Mutating a minibinder against a YafO family toxin

The binder covers a patch of a type II toxin-antitoxin system YafO family toxin where a largely hydrophobic loop near the N-terminus meets helical and loop residues near the C-terminus. The minibinder has 94 residues and faces this surface with its second and third helices and neighbouring strands.

Target sequence: MVEIYLSPFVIMTDGLAKLINDLMLLEQSMGHFRPDTIGNWGAFEENPRAMLALVKKVHVAVSNEDFERWKKKTGQNRKSDNYLIYTKHELEENTFLILDFITPDAHQKIKSKLSDIVLFAEIFQNCHSAKIAEHFRRFEEIK

Starting binder sequence: MSKLEELKKAFGAEKAEIVSEEEALKIIKEAEKEGKEYLPLNLAENKVLIFVVKGEGAKKIINKLPREVVEELASIMLSGEKGGEKFVEVLEES

The predicted pose of the binder on its target:
Amino acid sequence: MVEIYLSPFVIMTDGLAKLINDLMLLEQSMGHFRPDTIGNWGAFEENPRAMLALVKKVHVAVSNEDFERWKKKTGQNRKSDNYLIYTKHELEENTFLILDFITPDAHQKIKSKLSDIVLFAEIFQNCHSAKIAEHFRRFEEIK
Amino acid sequence: MSKLEELKKAFGAEKAEIVSEEEALKIIKEAEKEGKEYLPLNLAENKVLIFVVKGEGAKKIINKLPREVVEELASIMLSGEKGGEKFVEVLEES
């Protein structure tokens, strides 16, 4: 069973919910199943704090233009300006925090946002399971 | 002047409000339609702090929440308290 939490930067929409589910298919398959919405998958290797907090991103396709550009590309070559940013808890099994969804212009916008994103990733990584729900909202919540 | 009104003025925001999730989505859609920048922070169940910023003023930071907001929320969470709910109480205190 997967436990998914949301940082304060996340506002849920139906589109984002689908992307989060697709991300879990990628993560749980260890990359063997890459949904058509998910492209480049990586870390923020130039940022030591982000690396220590296990912050990762996936490029995602959201517009028809994104999908058209991706028809000629596969796997890690599928890049976009829409980032779904998350972290997997190092110690709590199958536990994830969705940190932010940045669209459009993600590669520029991330420059000013990354330090704040990492701050909440650090808080999450230092929480045990009982405390996570005190600080972060659950993804499975239905209005 | 409430803390929220102080933040609105300091950030130069056209709007700085704590609203429901439903209302936040409406505000976002309207801001996108009008070409305005918006910055939401989902603090607690049905409590979203949302800033709307018009093109005049603080363009250099329109993609980032005020530092005080982020740092204060993080400080409350690190203290072991319910961060978002506590922060809403702080912001709404008159």
């Amino acid at each position: 069973m997967v436990e998914i939490y949301l940082s304060p930067f996340v506002i849920m929409t139906d589109g984002l919910a689908k992307l989060i589910n697709d991300l879990m298919l990628l993560e749980q398959s260890m990359g063997h199943f890459r949904p058509d919405t998910i492209g480049n998958w990586g870390a923020f290797e130039e940022n030591p704090r982000a690396m220590l907090a296990l912050v990762k991103k996936v490029h995602v396709a959201v517009s028809n233009e994104d999908f058209e550009r991706w028809k000629k590309k596969t796997g890690q070559n599928r890049k976009s300006d829409n980032y779904l940013i998350y972290t997997k808890h190092e110690l709590e099994e199958n536990t994830f925090l969705i940190l932010d969804f940045i669209t459009p212009d993600a590669h520029q916008k991330i420059k000013s946002k990354l330090s704040d994103i990492v701050l909440f990733a650090e808080i999450f990584q230092n929480c045990h399971s009982a405390k996570i729900a005190e600080h972060f909202r659950r993804f499975e919540e239905i209005k | 002047m409430s803390k929220l009104e102080e933040l609105k003025k300091a950030f130069g925001a056209e709007k700085a409000e704590i609203v429901s999730e439903e209302e936040a989505l409406k505000i976002i859609k309207e801001a996108e339609k009008e070409g305005k920048e918006y910055l939401p922070l989902n603090l607690a169940e049905n409590k979203v702090l949302i800033f709307v910023v018009k093109g005049e003023g603080a363009k250099k930071i329109i993609n980032k929440l005020p530092r005080e907001v982020v740092e204060e929320l993080a400080s409350i969470m690190l203290s072991g308290e319910k961060g978002g709910e506590k922060f809403v109480e702080v912001l709404e205190e008159s």

Every structure and outcome here is computed, and none has been confirmed by experiment. Each round mutates the parent, the best binder design so far, and is compared with it.

1. E21R and E81P alter two glutamates: E21, in helix 2, forms a salt bridge with target R137, and loop residue E81 makes a backbone hydrogen bond to target H135. The variant ranks far worse and cannot be placed reliably on the toxin. Repulsion between arginines or a loop stiffened by proline could be responsible.

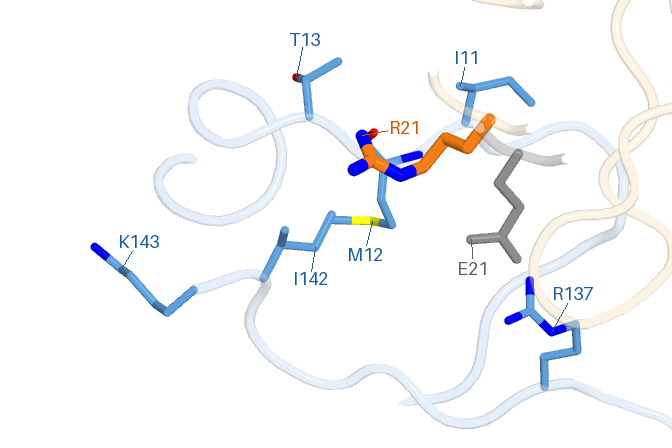
E21R near target I11, M12 and R137, with the old side chain gray, the new one orange and target residues blue. Dashes in these pictures mark polar contacts in a single prediction; the text counts only contacts that most of the models share.

2. E21Q puts a neutral amide in place of the carboxylate that pairs with target R137. Predicted affinity is much lower. Q21 only grazes target I11, and the binder shifts, taking its P40 and V48 off that residue. Since glutamine is close to glutamate in size, the lost charge probably contributes.

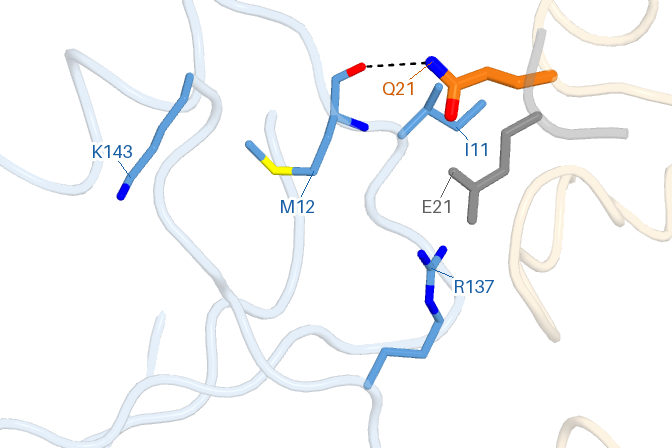
E21Q near target I11, M12 and R137.

3. P40V replaces a strand 2 proline that rests against target I11. The modelled interaction gets stronger, and this design becomes the parent. V40 keeps the contact, while binder K29 and E37 gain salt bridges to target D14 and K109, respectively. Valine suits a strand better than proline and may help the binder settle against the target loop.

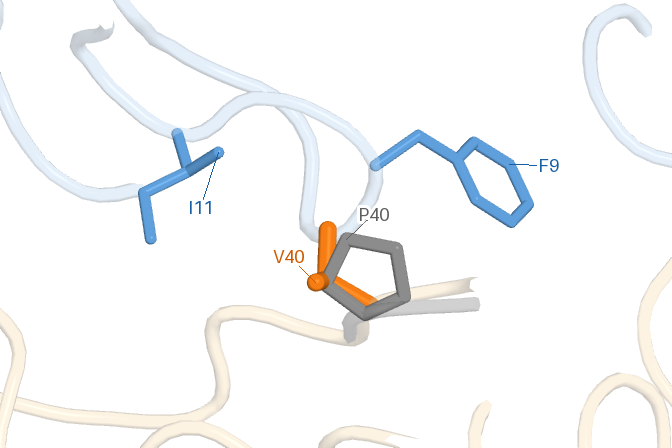
P40V beside target F9 and I11.

4. N42F changes a strand 2 asparagine that pairs backbone to backbone with target P8 and hydrogen bonds to target R137 and the V10 backbone. The mutation is expected to reduce affinity sharply. F42 keeps the backbone pairing and lies against P8, I11 and R137, but in this parent the packing apparently cannot repay the lost hydrogen bonds.

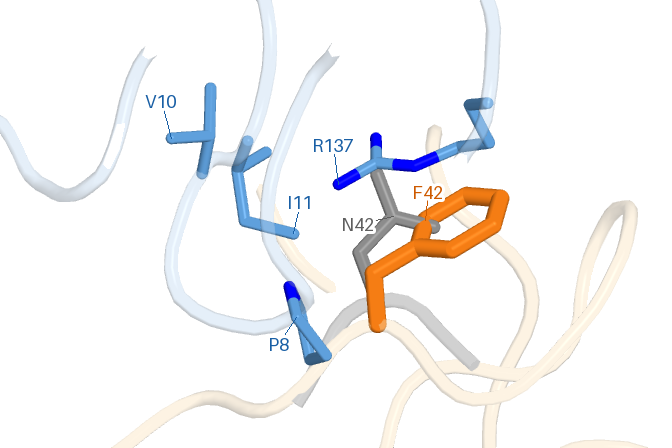
N42F among target P8, V10, I11 and R137.

5. L25I reshapes a helix 2 side chain touching target I11 and T13. The design ranks far below the parent. I25 still reaches both residues, so its contacts do not explain the drop, although a beta-branched side chain may sit less comfortably in the helix.

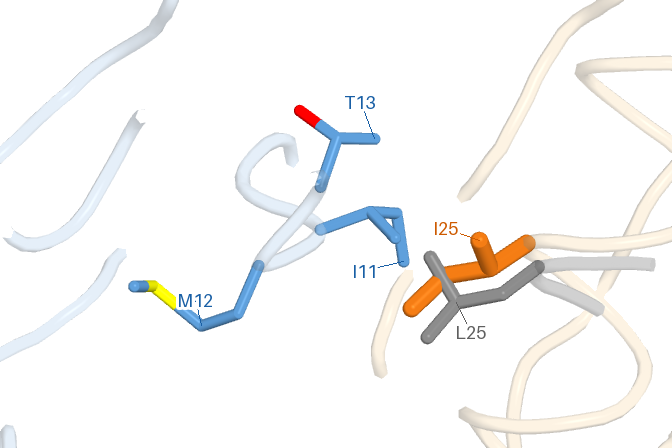
L25I beside target I11, M12 and T13.

6. V40A shortens the strand 2 side chain that meets target I11. The modelled interaction gets weaker. A40 still touches I11, but binder E37 loses its salt bridge to target K109, and binder L65 leaves target F9. Valine's bulk and strand preference probably support this region better.

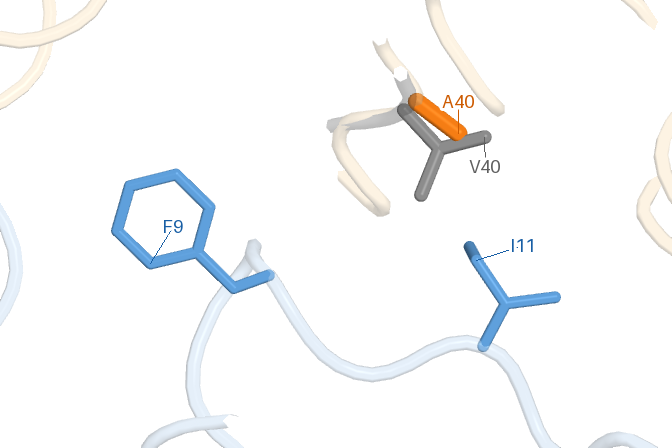
V40A beside target F9 and I11.

7. N42E and M77I come together. N42 hydrogen bonds to target P8, V10 and R137, while M77, in helix 3, nestles among target F120, H135 and F136. The pair ranks much worse, and no dependable binding arrangement emerges. Disturbed hydrogen bonding or poorer helix packing could be the cause, but the effects cannot be separated.

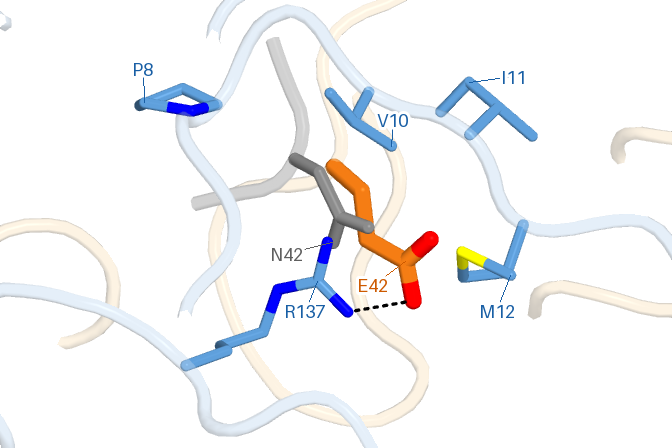
N42E among target P8, V10, I11 and R137.

8. L73F enlarges a helix 3 residue lying against target P8 and F120. Predicted affinity is lower. The ring meets the same partners, so the contacts offer no clear reason; leucine may simply fit the space better.

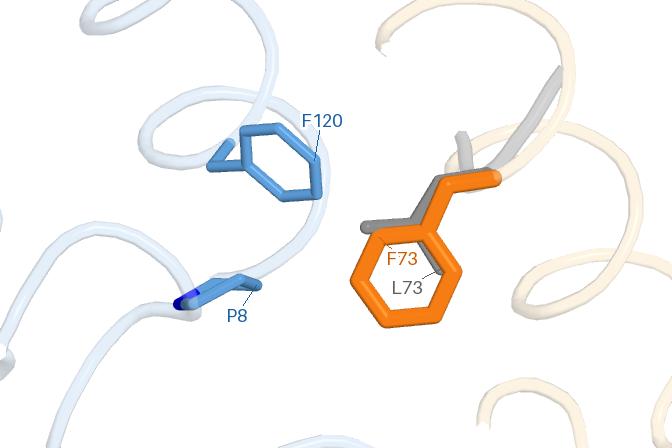
L73F beside target P8 and F120.

9. G80N adds a side chain to a loop position that just brushes target H135. The ranking is essentially unchanged, and the parent stays. N80 is equally marginal to the interface, which suggests that this position contributes little.

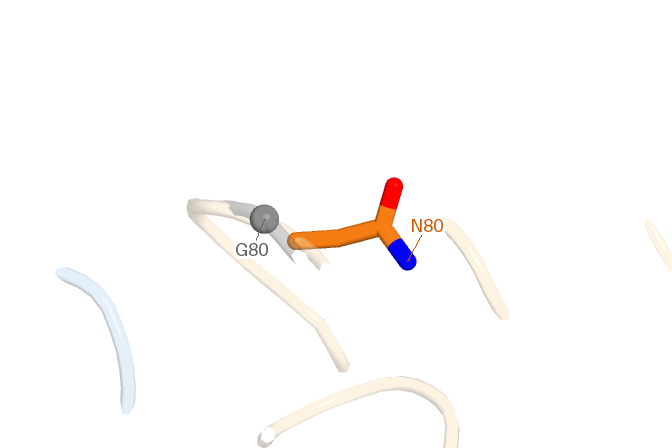
G80N, with no target residue close enough to be drawn.

10. N42Y replaces the asparagine bonded to target P8, V10 and R137, and K64H changes a helix 3 lysine touching target S112. The modelled interaction gets much weaker. Y42 trades side-chain hydrogen bonds for packing, and H64 only skims target S112 and K113. The resemblance to round 4 points toward position 42, though H64 may share the blame.

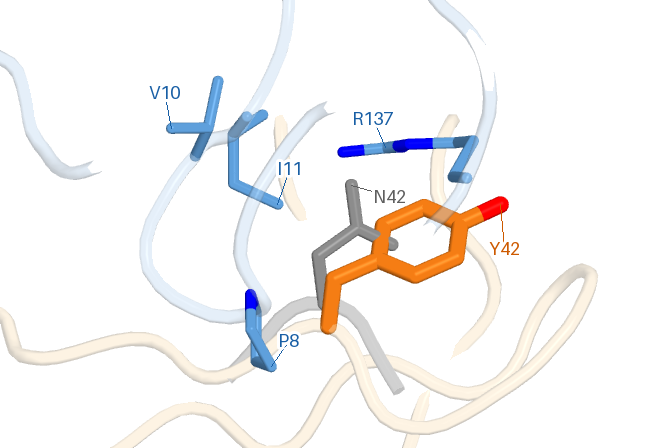
N42Y among target P8, V10, I11 and R137.

11. A24L adds bulk in helix 2, where alanine hardly reaches target I11. A large reduction in affinity is expected. L24 now presses on I11, but binder L25 and I28 lose their hold on it. The leucine seems to displace its neighbours, so the new contact comes at a cost.

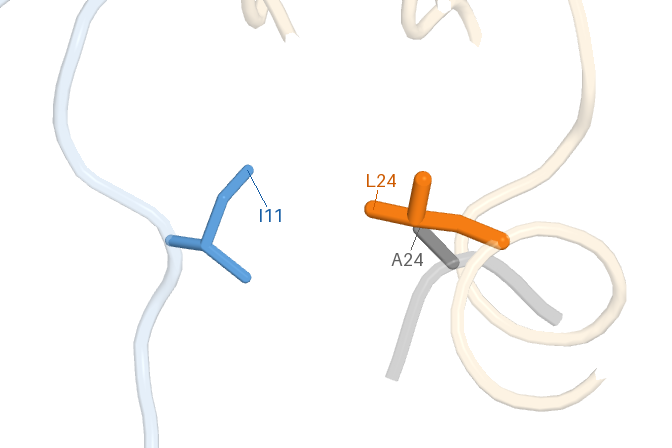
A24L beside target I11.

12. E21F swaps the salt-bridge partner of target R137 for an aromatic ring. This design ranks far worse. F21 leans on target I11, while binder L25 and I28 come away from it. Hydrophobic contact appears to be a poor substitute for the charge pair and the original packing.

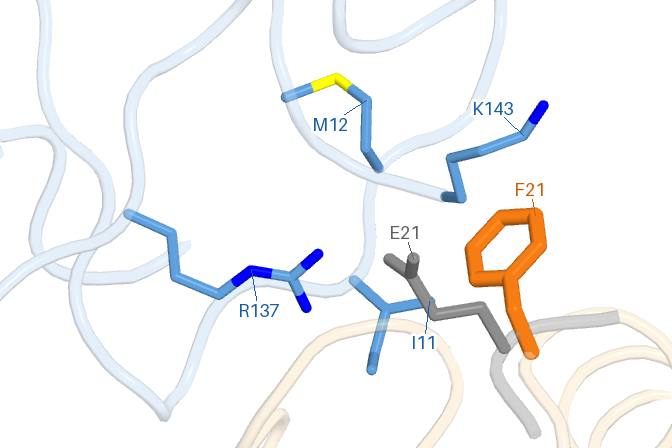
E21F near target I11, M12 and R137.

13. N42Q lengthens the residue bonded to target P8, V10 and R137, and E72L changes a helix 3 position with no consistent target contact. The predicted affinity falls. Q42 keeps the bonds to P8 and R137 but loses the one to V10, and L72 stays off the interface. The longer amide may fit the loop less well, although an indirect effect of L72 is possible.

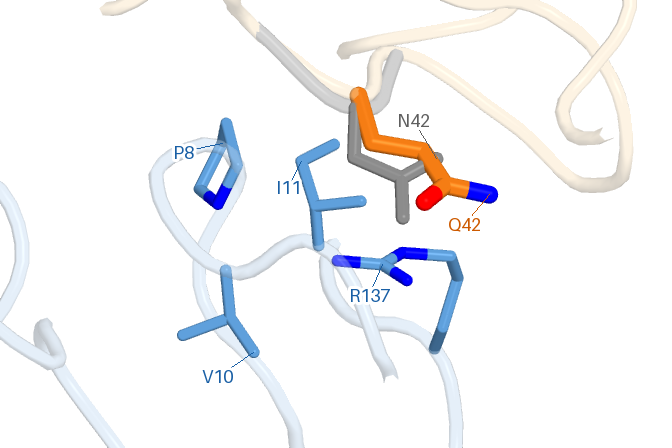
N42Q among target P8, V10, I11 and R137.

14. E21L puts an aliphatic side chain where glutamate pairs with target R137. The modelled interaction weakens greatly. L21 makes only glancing contact with target I11 and M12, so it probably offers little in return for the lost carboxylate.

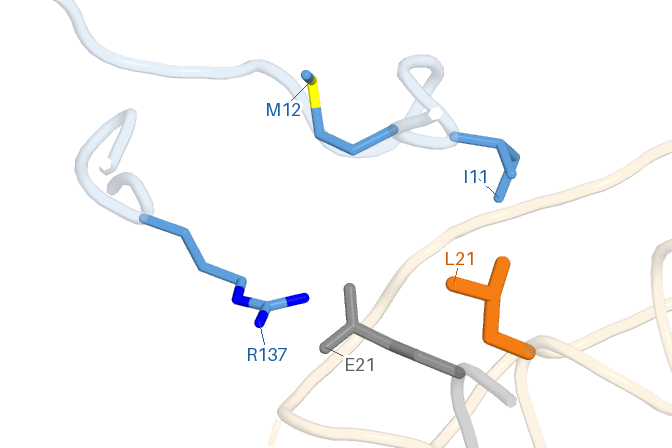
E21L near target I11, M12 and R137.

15. N42F is combined with P66R. N42 hydrogen bonds to target P8, V10 and R137, whereas P66, in helix 3, has no lasting contact with the toxin. Predicted affinity is much higher, and both mutations pass into the new parent. F42 sits as in round 4. R66 forms a salt bridge with target D116, hydrogen bonds to the target S112 backbone and lies along target F9 and K113. Because N42F alone ranks far worse on the same parent, the gain is attributable to P66R, probably through these new contacts. Whether F42 is preferable to N42 alongside R66 is untested.

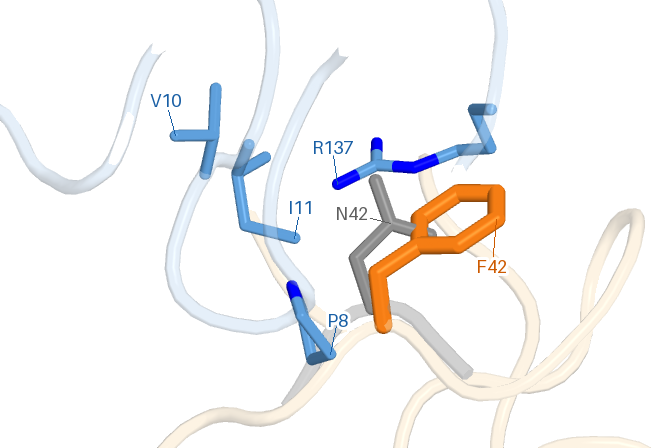
N42F among target P8, V10, I11 and R137.

16. L41P alters a strand 2 leucine resting on target P8 and F9, and R66P removes the arginine that engages target F9, S112, K113 and D116. The variant ranks far worse, and its position on the toxin is uncertain. Losing the arginine is likely costly, and P41 may also distort the strand next to its backbone pairing with P8.

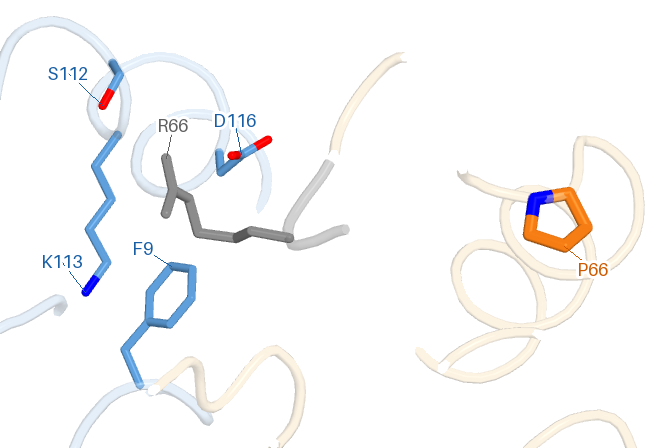
R66P near target F9, S112, K113 and D116, with the variant laid onto the parent's pose.

17. M77Y replaces a methionine that contacts target F120, I123 and H135 and makes a backbone hydrogen bond to H135. Predicted affinity is about the same, so the parent is kept. Y77 retains these contacts, reaches target F136 and adds a hydrogen bond to the H135 backbone. Binder R66 meanwhile loses its packing against target F9 and K113, which may cancel the gain.

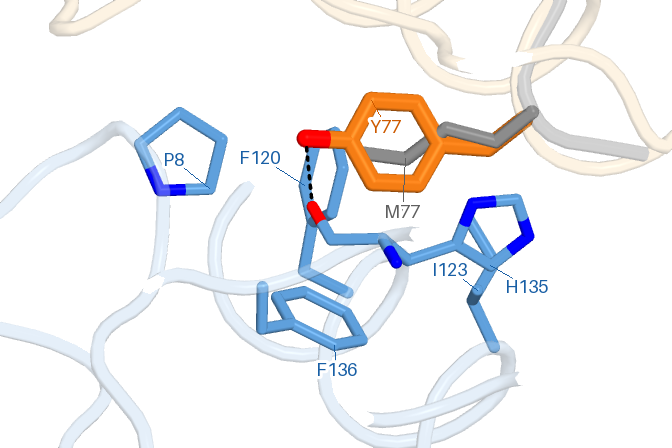
M77Y among target F120, I123, H135 and F136.

18. E21F is made on the current parent, where E21 only lightly touches target I11 and M12. The modelled interaction gets far weaker. The binder docks differently, with F21 against target P48, R49 and L52. E21 has no salt bridge to lose in this parent, so that bond cannot be the whole explanation for its value; glutamate may also help favor the original orientation.

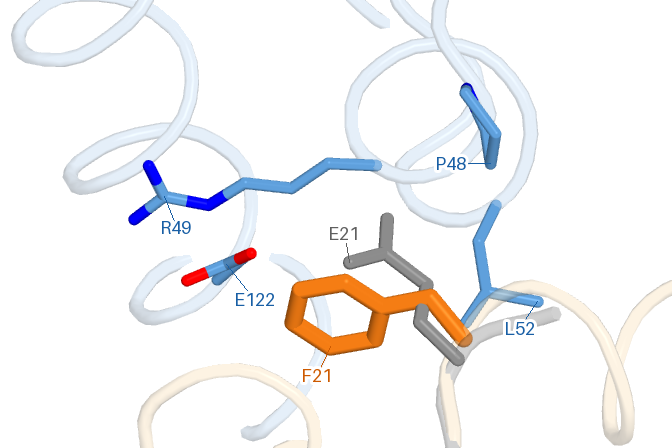
E21F near target P48, R49 and L52, with the parent laid onto the variant's pose.

The best design is that of round 15, which carries P40V, N42F and P66R. It ranks far better than the start, and its interface is predicted with confidence.

Final binder sequence: MSKLEELKKAFGAEKAEIVSEEEALKIIKEAEKEGKEYLVLFLAENKVLIFVVKGEGAKKIINKLRREVVEELASIMLSGEKGGEKFVEVLEES

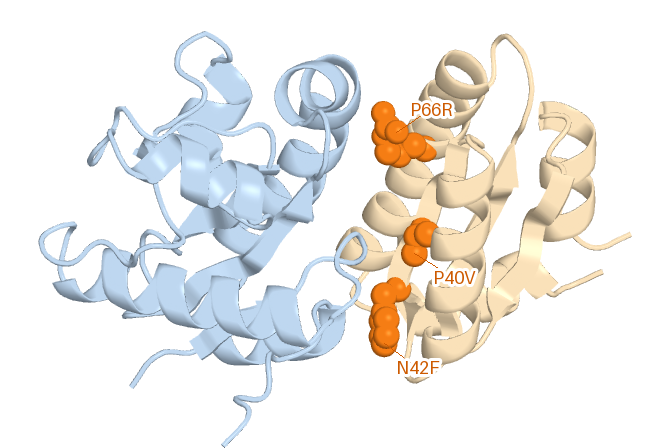
The whole final complex, with the target pale blue, the binder pale orange and side chains that differ from the start as orange spheres.

The predictions favor a binder that surrounds the target's P8, F9 and I11 with well-fitted hydrophobic side chains. Binder L25, V40 and V48 cover I11, with valine preferred over proline or alanine at 40, and L41 covers P8 and F9. Position 42 pairs with the P8 backbone; every design replacing its asparagine ranks worse unless R66 is present. Along helix 3, binder V70, L73, A74, M77 and L78 cover the patch around target L119, F120 and I123, and tyrosine is tolerated at 77. The clearest predicted gain comes from a long, positive side chain at 66, an arginine reaching target D116 and S112.

The predictions also favor keeping glutamate at binder position 21, and avoiding extra bulk at 24 and 73, isoleucine at 25, and proline in the contacting strand or at 66.